Client: The target is a GGDEF domain-containing protein from Cyanophyceae: MPNRTWFNQQLSLAIDQAEKNQGQLAVLFLDLDRFKTINDTLGHAIGDQVLQQATQRLQQIMNNQDLIARWGGDEFTLILTNLTTLTEVERLAQRLEAALKPPFLINYQELYVTSSIGIALYPRMAVI

The starting nanobody, numbered sequentially: QVQLVESGGGLVQAGGSLRLACIASGRTSSIFTMAWFRQAPGKEREFVAAILLFIGRTYYGESVKGRFTISRDNAKNTVYLQMNRLKPEDTAVYFCAALRGFVGPNPSPSDFDFWGQGTQVTVSS

The predicted pose of the binder on its target:
């Protein structure tokens, strides 16, 4: 999984491209809620499987041109470049959250994990 | 292409408060993170606080947690640093920094693209 440094490099390139094309992009920060509790209670091996399965679910929702990176232990960042409206970004965020709601099946255990998503838009919202 | 201007520095007695401001101008539409660093004489720049402008997430250096608060006014392209319960050890030049990206906890100066000129804060005992 790409890391934080790679992500910021790709974001800089995407901003430059959007600037040239007068285009838009969005960055999503996705956190897994209470992930530390999973690690502390069930161990890091189970926590790693949760992260792996969460990644797979998120990638199934994303388009081929969208980018995802592991930002930290329980955080993912996404760059979305084929956007036409803020409504599309919000709708995608809702789909990403919904994809994580079904329980994760790990060693015959059902684990419920919720998520939180922050959204940043390029260009920054202009004053009208 | 982005200019950062700090203000609000000065001389204050230990236990006092100051509020710094940093105003961003120029091509600010791609700035997602702003931060404060400080540098005492003979020392390297130390991380103080950062804010992810649209998300509102904040990070603090360990030496300032609970005493300093970073905040933003996105309409004015301004971030603030409220500094309470100041100590002589807080004496430094405080620099505003900005990035066309995001940071996690405890970022380094090399993570940031744009820098202000700095404002002096002096805390007397």
């Amino acid at each position: 999984m790409p890391n934080r440094t790679w992500f910021n490099q790709q974001l800089s390139l995407a901003i430059d491209q959007a600037e040239k094309n007068q285009g838009q992009l969005a960055v999503l920060f996705l956190d897994l809620d209470r992930f530390k509790t999973i690690n502390d209670t069930l161990g890091h091996a189970i926590g790693d499987q949760v992260l792996q399965q969460a990644t797979q679910r998120l990638q199934q929702i994303m388009n081929n041109q969208d980018l995802i990176a592991r930002w930290g232990g329980d955080e993912f960042t996404l760059i979305l470049t084929n956007l036409t409206t803020l409504t599309e970004v919000e709708r995608l965020a809702q789909r990403l959250e919904a994809a994580l709601k079904p329980p994760f099946l790990i060693n015959y255990q059902e684990l419920y994990v919720t998520s939180s998503i922050g959204i940043a838009l390029y260009p920054r919202m202009a004053v009208i | 292409q982005v200019q950062l201007v700090e203000s609000g520095g000065g001389l204050v007695q230990a236990g006092g408060s100051l509020r710094l401001a940093c105003i961003a101008s120029g091509r600010t539409s791609s700035i997602f993170t702003m931060a404060w660093f400080r540098q005492a004489p003979g020392k390297e720049r130390e991380f103080v606080a950062a804010i992810l402008l649209f998300i509102g997430r904040t990070y603090y250096g360990e030496s300032v947690k609970g005493r300093f608060t970073i905040s933003r006014d996105n309409a004015k392209n301004t971030v603030y640093l409220q500094m309470n319960r100041l100590k002589p050890e807080d004496t430094a030049v405080y620099f505003c920094a900005a990035l066309r990206g995001f940071v996690g906890p405890n970022p380094s100066p090399s993570d940031f693209d744009f820098w202000g000129q700095g404002t002096q804060v002096t805390v007397s005992s």

Consultant: Every structure and outcome here is a computed prediction, not a laboratory measurement.

Client: With the nanobody mutations S to A at position 29, F to R at 54 and G to N at 101, is binding tightened or loosened?

Consultant: Loosened, by the look of the prediction. In the baseline, S29 lies against target P123, and F54 against target A120 and R124. The new arginine might repel R124, but the variant has no reliable pose, so the cause is uncertain.

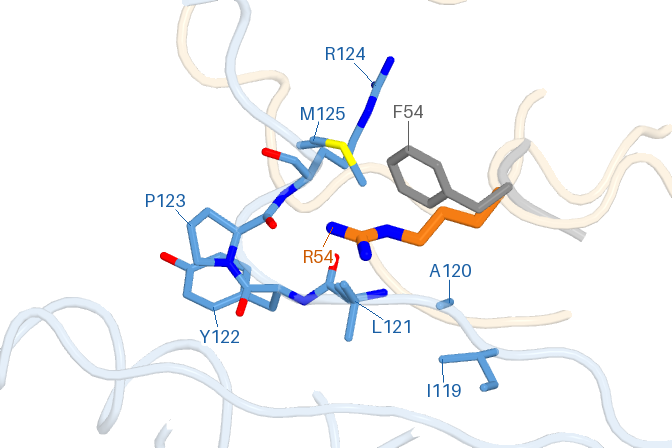
F to R at position 54, overlaid on the baseline pose near target A120 and R124, with the old side chain gray, the new orange and target residues blue. Each close-up shows one of several predicted models, with close polar atoms joined by dashes; a bond that most other predictions lack is treated as absent in the text.

Client: Would S to T at position 30 with F to L at 32 be a gain or a loss?

Consultant: A predicted loss. In CDR1, S30 touches target I15 and Y122, while F32 sits among target L11, I15, A120 and L121. Leucine may fill that hydrophobic patch less well, though the variant cannot be placed with confidence.

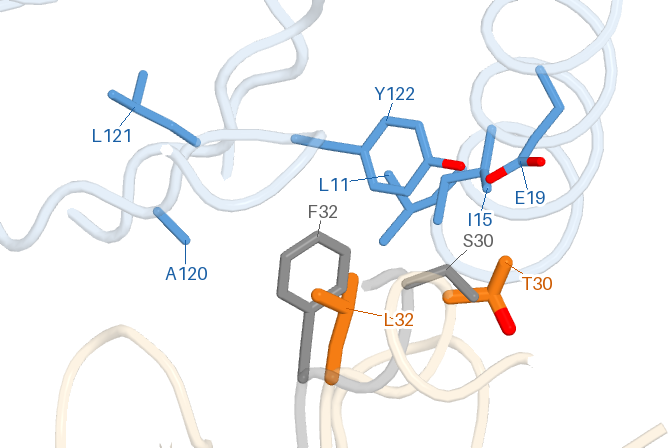
S to T at position 30 and F to L at 32, near target L11, I15 and Y122.

Client: What would you expect from S to R at position 30, I to F at 55 and L to F at 99?

Consultant: Probably much stronger binding, so this becomes the baseline. R30 keeps serine's contacts and adds salt bridges to target D16 and E19, plus a hydrogen bond to the target's S12 backbone. In CDR2, I55 rested only on target F29, whereas F55 also covers V27, G118, I119 and A120. In CDR3, F99 meets target N8, where leucine had no lasting contact. Any of the three could contribute.

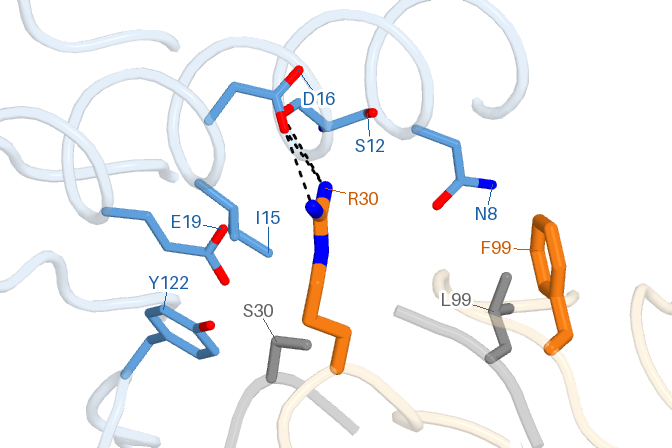
S to R at position 30 and L to F at 99, near target N8, D16 and E19.

Client: Does R to S at position 30 with F to L at 54 make a weaker or stronger partner?

Consultant: Much weaker, the prediction suggests. Serine gives up R30's salt bridges and hydrogen bond, merely grazing target E19. L54 gains packing on target A120 and nanobody R100 pairs with target D16, but apparently neither compensates.

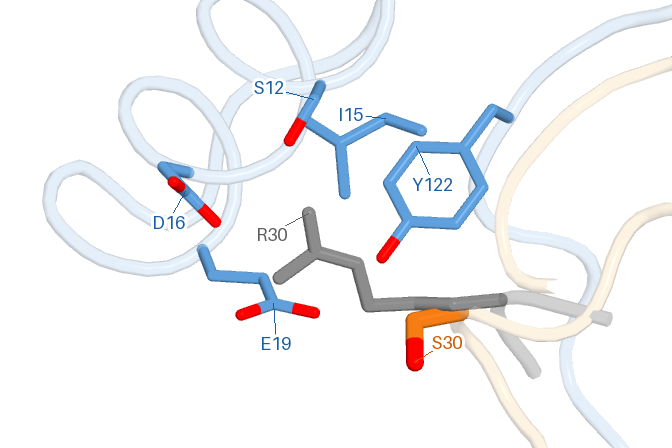
R to S at position 30, near target S12, D16 and E19.

Client: Describe the change in predicted affinity from F to V at position 102 with V to L at 103.

Consultant: Predicted affinity falls sharply, and no dependable pose emerges. F102 nestles against target F7, V27, F29 and W71, while V103 only brushes W71. Valine may be too short for that hydrophobic cluster, though the mutations are not separated.

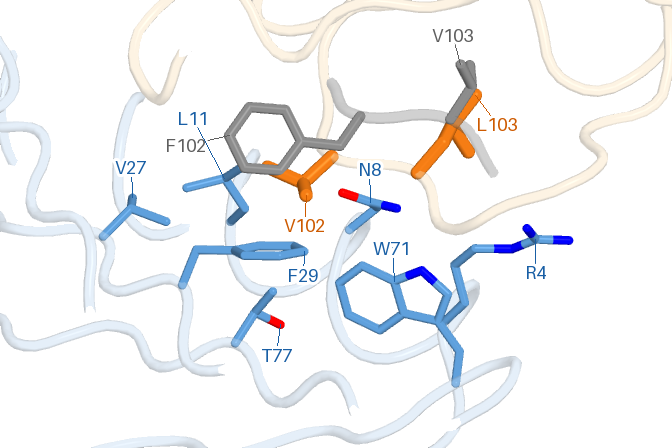
F to V at position 102 and V to L at 103, near target V27, F29 and W71.

Client: True or false: G to F at position 104 would outperform the baseline.

Consultant: False, it is predicted to underperform. The ring rests on target R4 and W71, which glycine scarcely reaches, so added contact does not explain the result. The loop may need glycine's flexibility or small size.

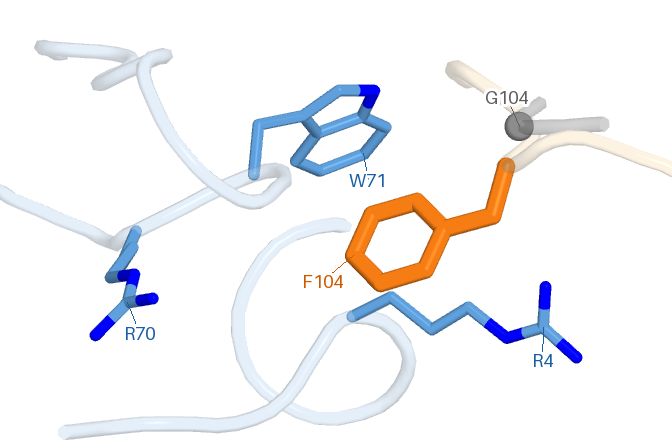
G to F at position 104, near target R4 and W71.

Client: With F to V at position 55 and G to S at 104, is binding tightened or loosened?

Consultant: Greatly loosened, going by the model. Of the five target residues under F55, valine keeps only F29. S104 picks up target R4, but nanobody F102 loses target F7. Reduced hydrophobic coverage is a plausible cause.

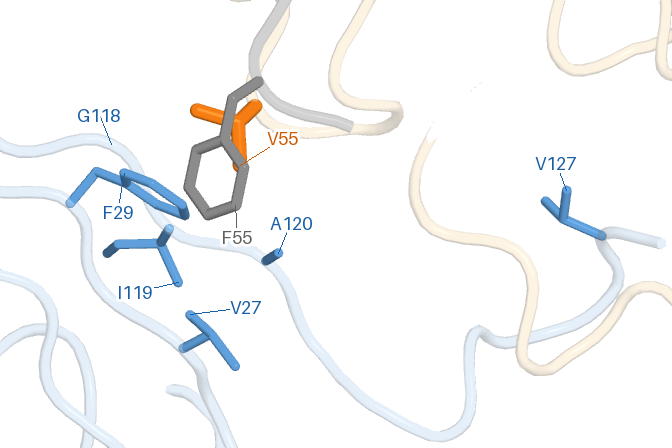
F to V at position 55, near target V27, F29 and A120.

Client: Would S to K at position 29 be a gain or a loss?

Consultant: Neither, in the prediction, and the baseline stays. Both side chains only skim target Y122, so the added charge seems to find no partner.

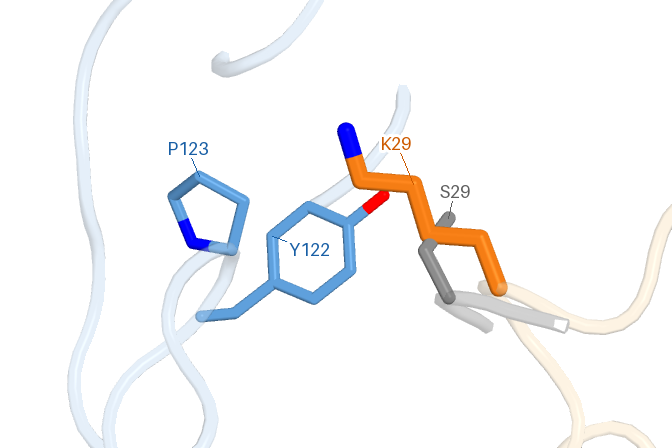
S to K at position 29, near target Y122 and P123.

Client: What would you expect G to H at position 101 with G to D at 104 to do to binding?

Consultant: Probably weaken it greatly. G101 lightly touches target N8 and L11, and G104 target R4 and W71. The variant's pose is unresolved, but replacing both glycines may distort the loop carrying F102.

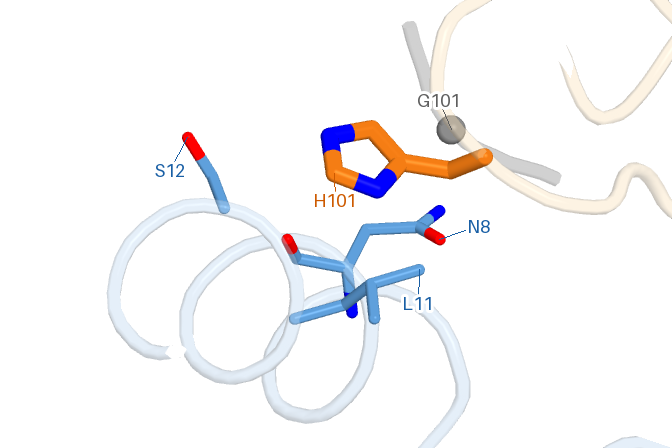
G to H at position 101, near target N8, L11 and S12.

Client: Does F to W at position 32 with P to L at 105 make a weaker or stronger partner?

Consultant: Stronger, as modelled, and both mutations enter the baseline. W32 retains target L11, I15 and Y122, and its larger ring reaches V27. Nanobody F102 also gains target T77. L105, like proline, hardly meets target R4, so tryptophan is the likelier contributor, though it is not isolated.

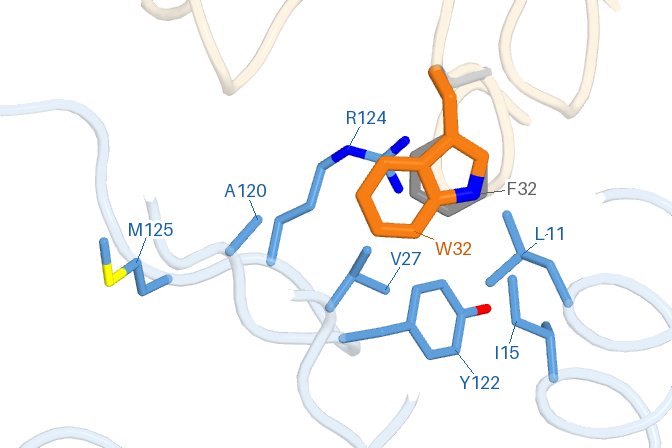
F to W at position 32, near target L11, I15, V27 and Y122.

Client: How does predicted affinity change with F to L at position 55?

Consultant: It falls sharply. Leucine holds target F29, G118, I119 and A120 but loses V27 and L28. Nanobody W32 also loses target V27, and F102 target T77. These strands seem to need a broad ring, which may support the neighboring side chains too.

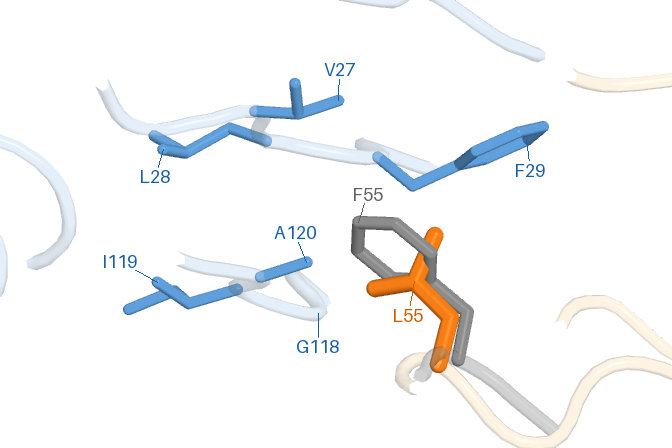
F to L at position 55, near target V27, L28 and F29.

Client: True or false: S to I at position 29, R to N at 30 and G to L at 104 would together outperform the baseline.

Consultant: False, they are predicted to fall far short, with no trustworthy pose. S29 and G104 have only glancing contacts, but neutral asparagine cannot form R30's salt bridges to target D16 and E19. Losing the glycine may hurt too.

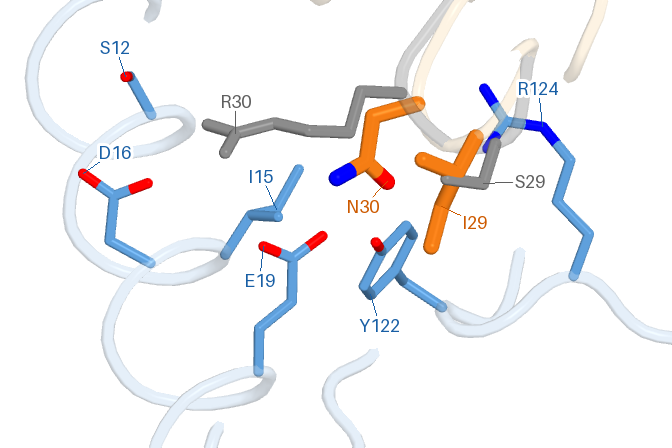
R to N at position 30 and S to I at 29, overlaid on the baseline pose near target D16, E19 and Y122.

Client: With T to S at position 28, R to F at 30 and F to Y at 54, is binding tightened or loosened?

Consultant: Much loosened, by the look of the model. Position 28 makes no consistent contact either way, and Y54 trades target R124 for A120 and M125. F30 lies against target I15, E19 and Y122 but lacks arginine's salt bridges and hydrogen bonds, suggesting that packing alone is insufficient there.

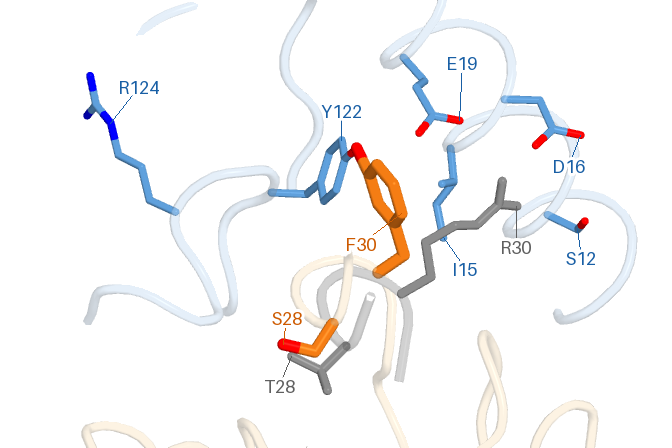
R to F at position 30 and T to S at 28, near target I15, D16 and E19.

Client: Would L to Y at position 105 be a gain or a loss?

Consultant: Neither is predicted, so leucine stays. Both residues are almost out of reach of target R4, leaving the ring little to work with.

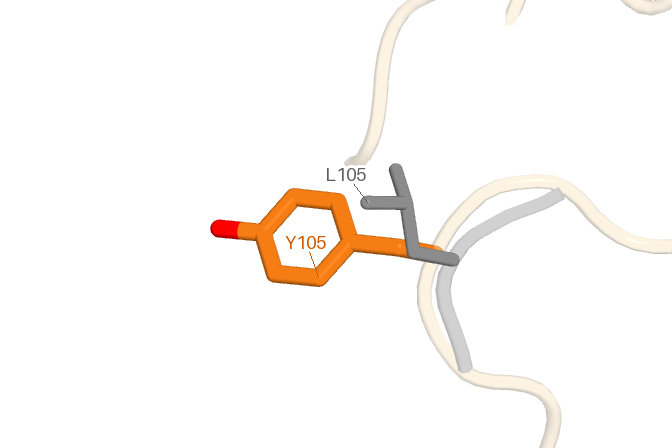
L to Y at position 105, with no target residue close enough to draw.

Client: What would you expect F to M at position 102 to do to binding?

Consultant: Probably strengthen it, and M102 joins the baseline. Methionine keeps target F7, F29 and W71 and the backbone hydrogen bond to target N8, while losing L11, V27 and T77. Nanobody W32 gains target A120. The contacts alone do not explain the improvement, but a flexible chain may fit more comfortably among the target's rings.

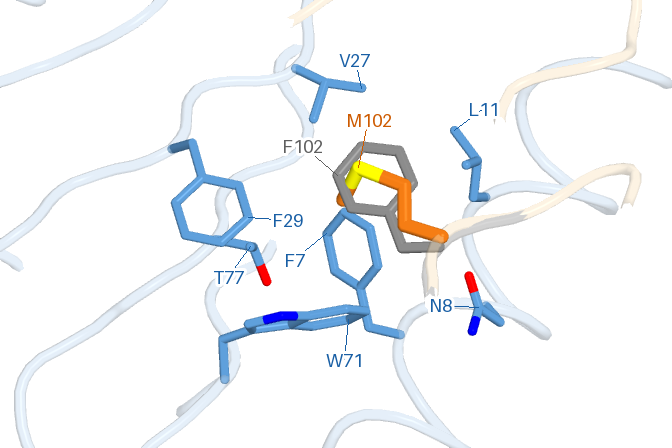
F to M at position 102, near target F7, F29 and W71.

Client: Do R to M at position 57, M to V at 102 and G to W at 104 make a weaker or stronger partner?

Consultant: Far weaker, the model indicates, and the pose is uncertain. The mutations remove the charge R57 uses to pair with target D31 and E75, shorten the side chain at 102, and add bulk in place of G104. Any could be responsible.

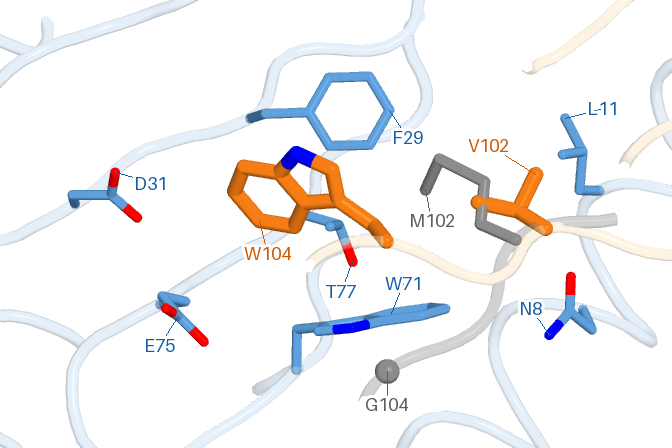
M to V at position 102 and G to W at 104, near target F29 and W71.

Client: Describe the change in predicted affinity from R to K at position 30 with R to H at 57.

Consultant: Predicted affinity falls. K30 preserves the salt bridges to target D16 and E19 but not the hydrogen bonds to S12. H57 stays on target F29 without pairing with D31 or E75, and nanobody W32 loses target Y122. Either mutation could account for the drop.

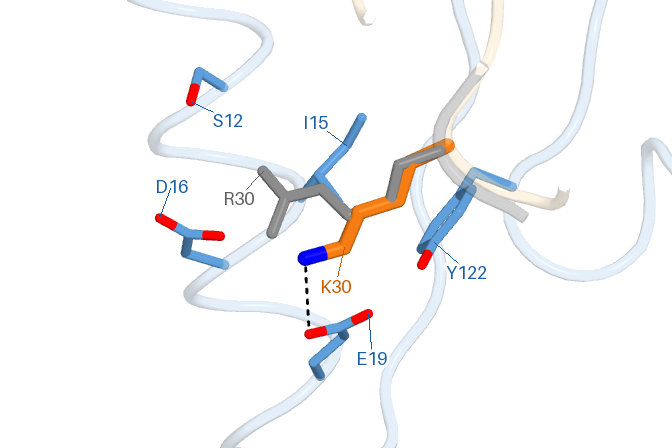
R to K at position 30, near target S12, D16 and E19.

Client: Which design comes out best overall?

Consultant: The baseline carrying R30, W32, F55, F99, M102 and L105 has a confidently modelled interface and far better predicted binding than the start: QVQLVESGGGLVQAGGSLRLACIASGRTSRIWTMAWFRQAPGKEREFVAAILLFFGRTYYGESVKGRFTISRDNAKNTVYLQMNRLKPEDTAVYFCAAFRGMVGLNPSPSDFDFWGQGTQVTVSS

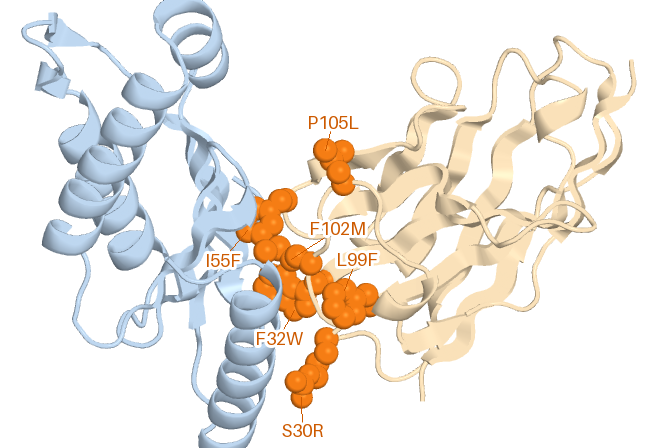
The final complex, with the target pale blue, the nanobody pale orange and side chains differing from the start as orange spheres.

Client: What does this target want from a binder?

Consultant: The predictions favor a hydrophobic core flanked by arginines. The core uses tryptophan at nanobody position 32 against target L11, I15, V27 and Y122, phenylalanine at 55 across the strands around target F29 and A120, and methionine at 102 among target F7, F29 and W71. Nanobody L52 and F99 add packing on target F29 and N8. Arginine at 30 pairs with target D16 and E19, and arginine at 57 with target D31 and E75.

They disfavor smaller aliphatic side chains at 55 and phenylalanine in place of G104. On the evidence of combined mutations only, they also argue against replacing either arginine or G101, other substitutions at 104, and valine at 102. The single mutations at 29 and 105 make little predicted difference.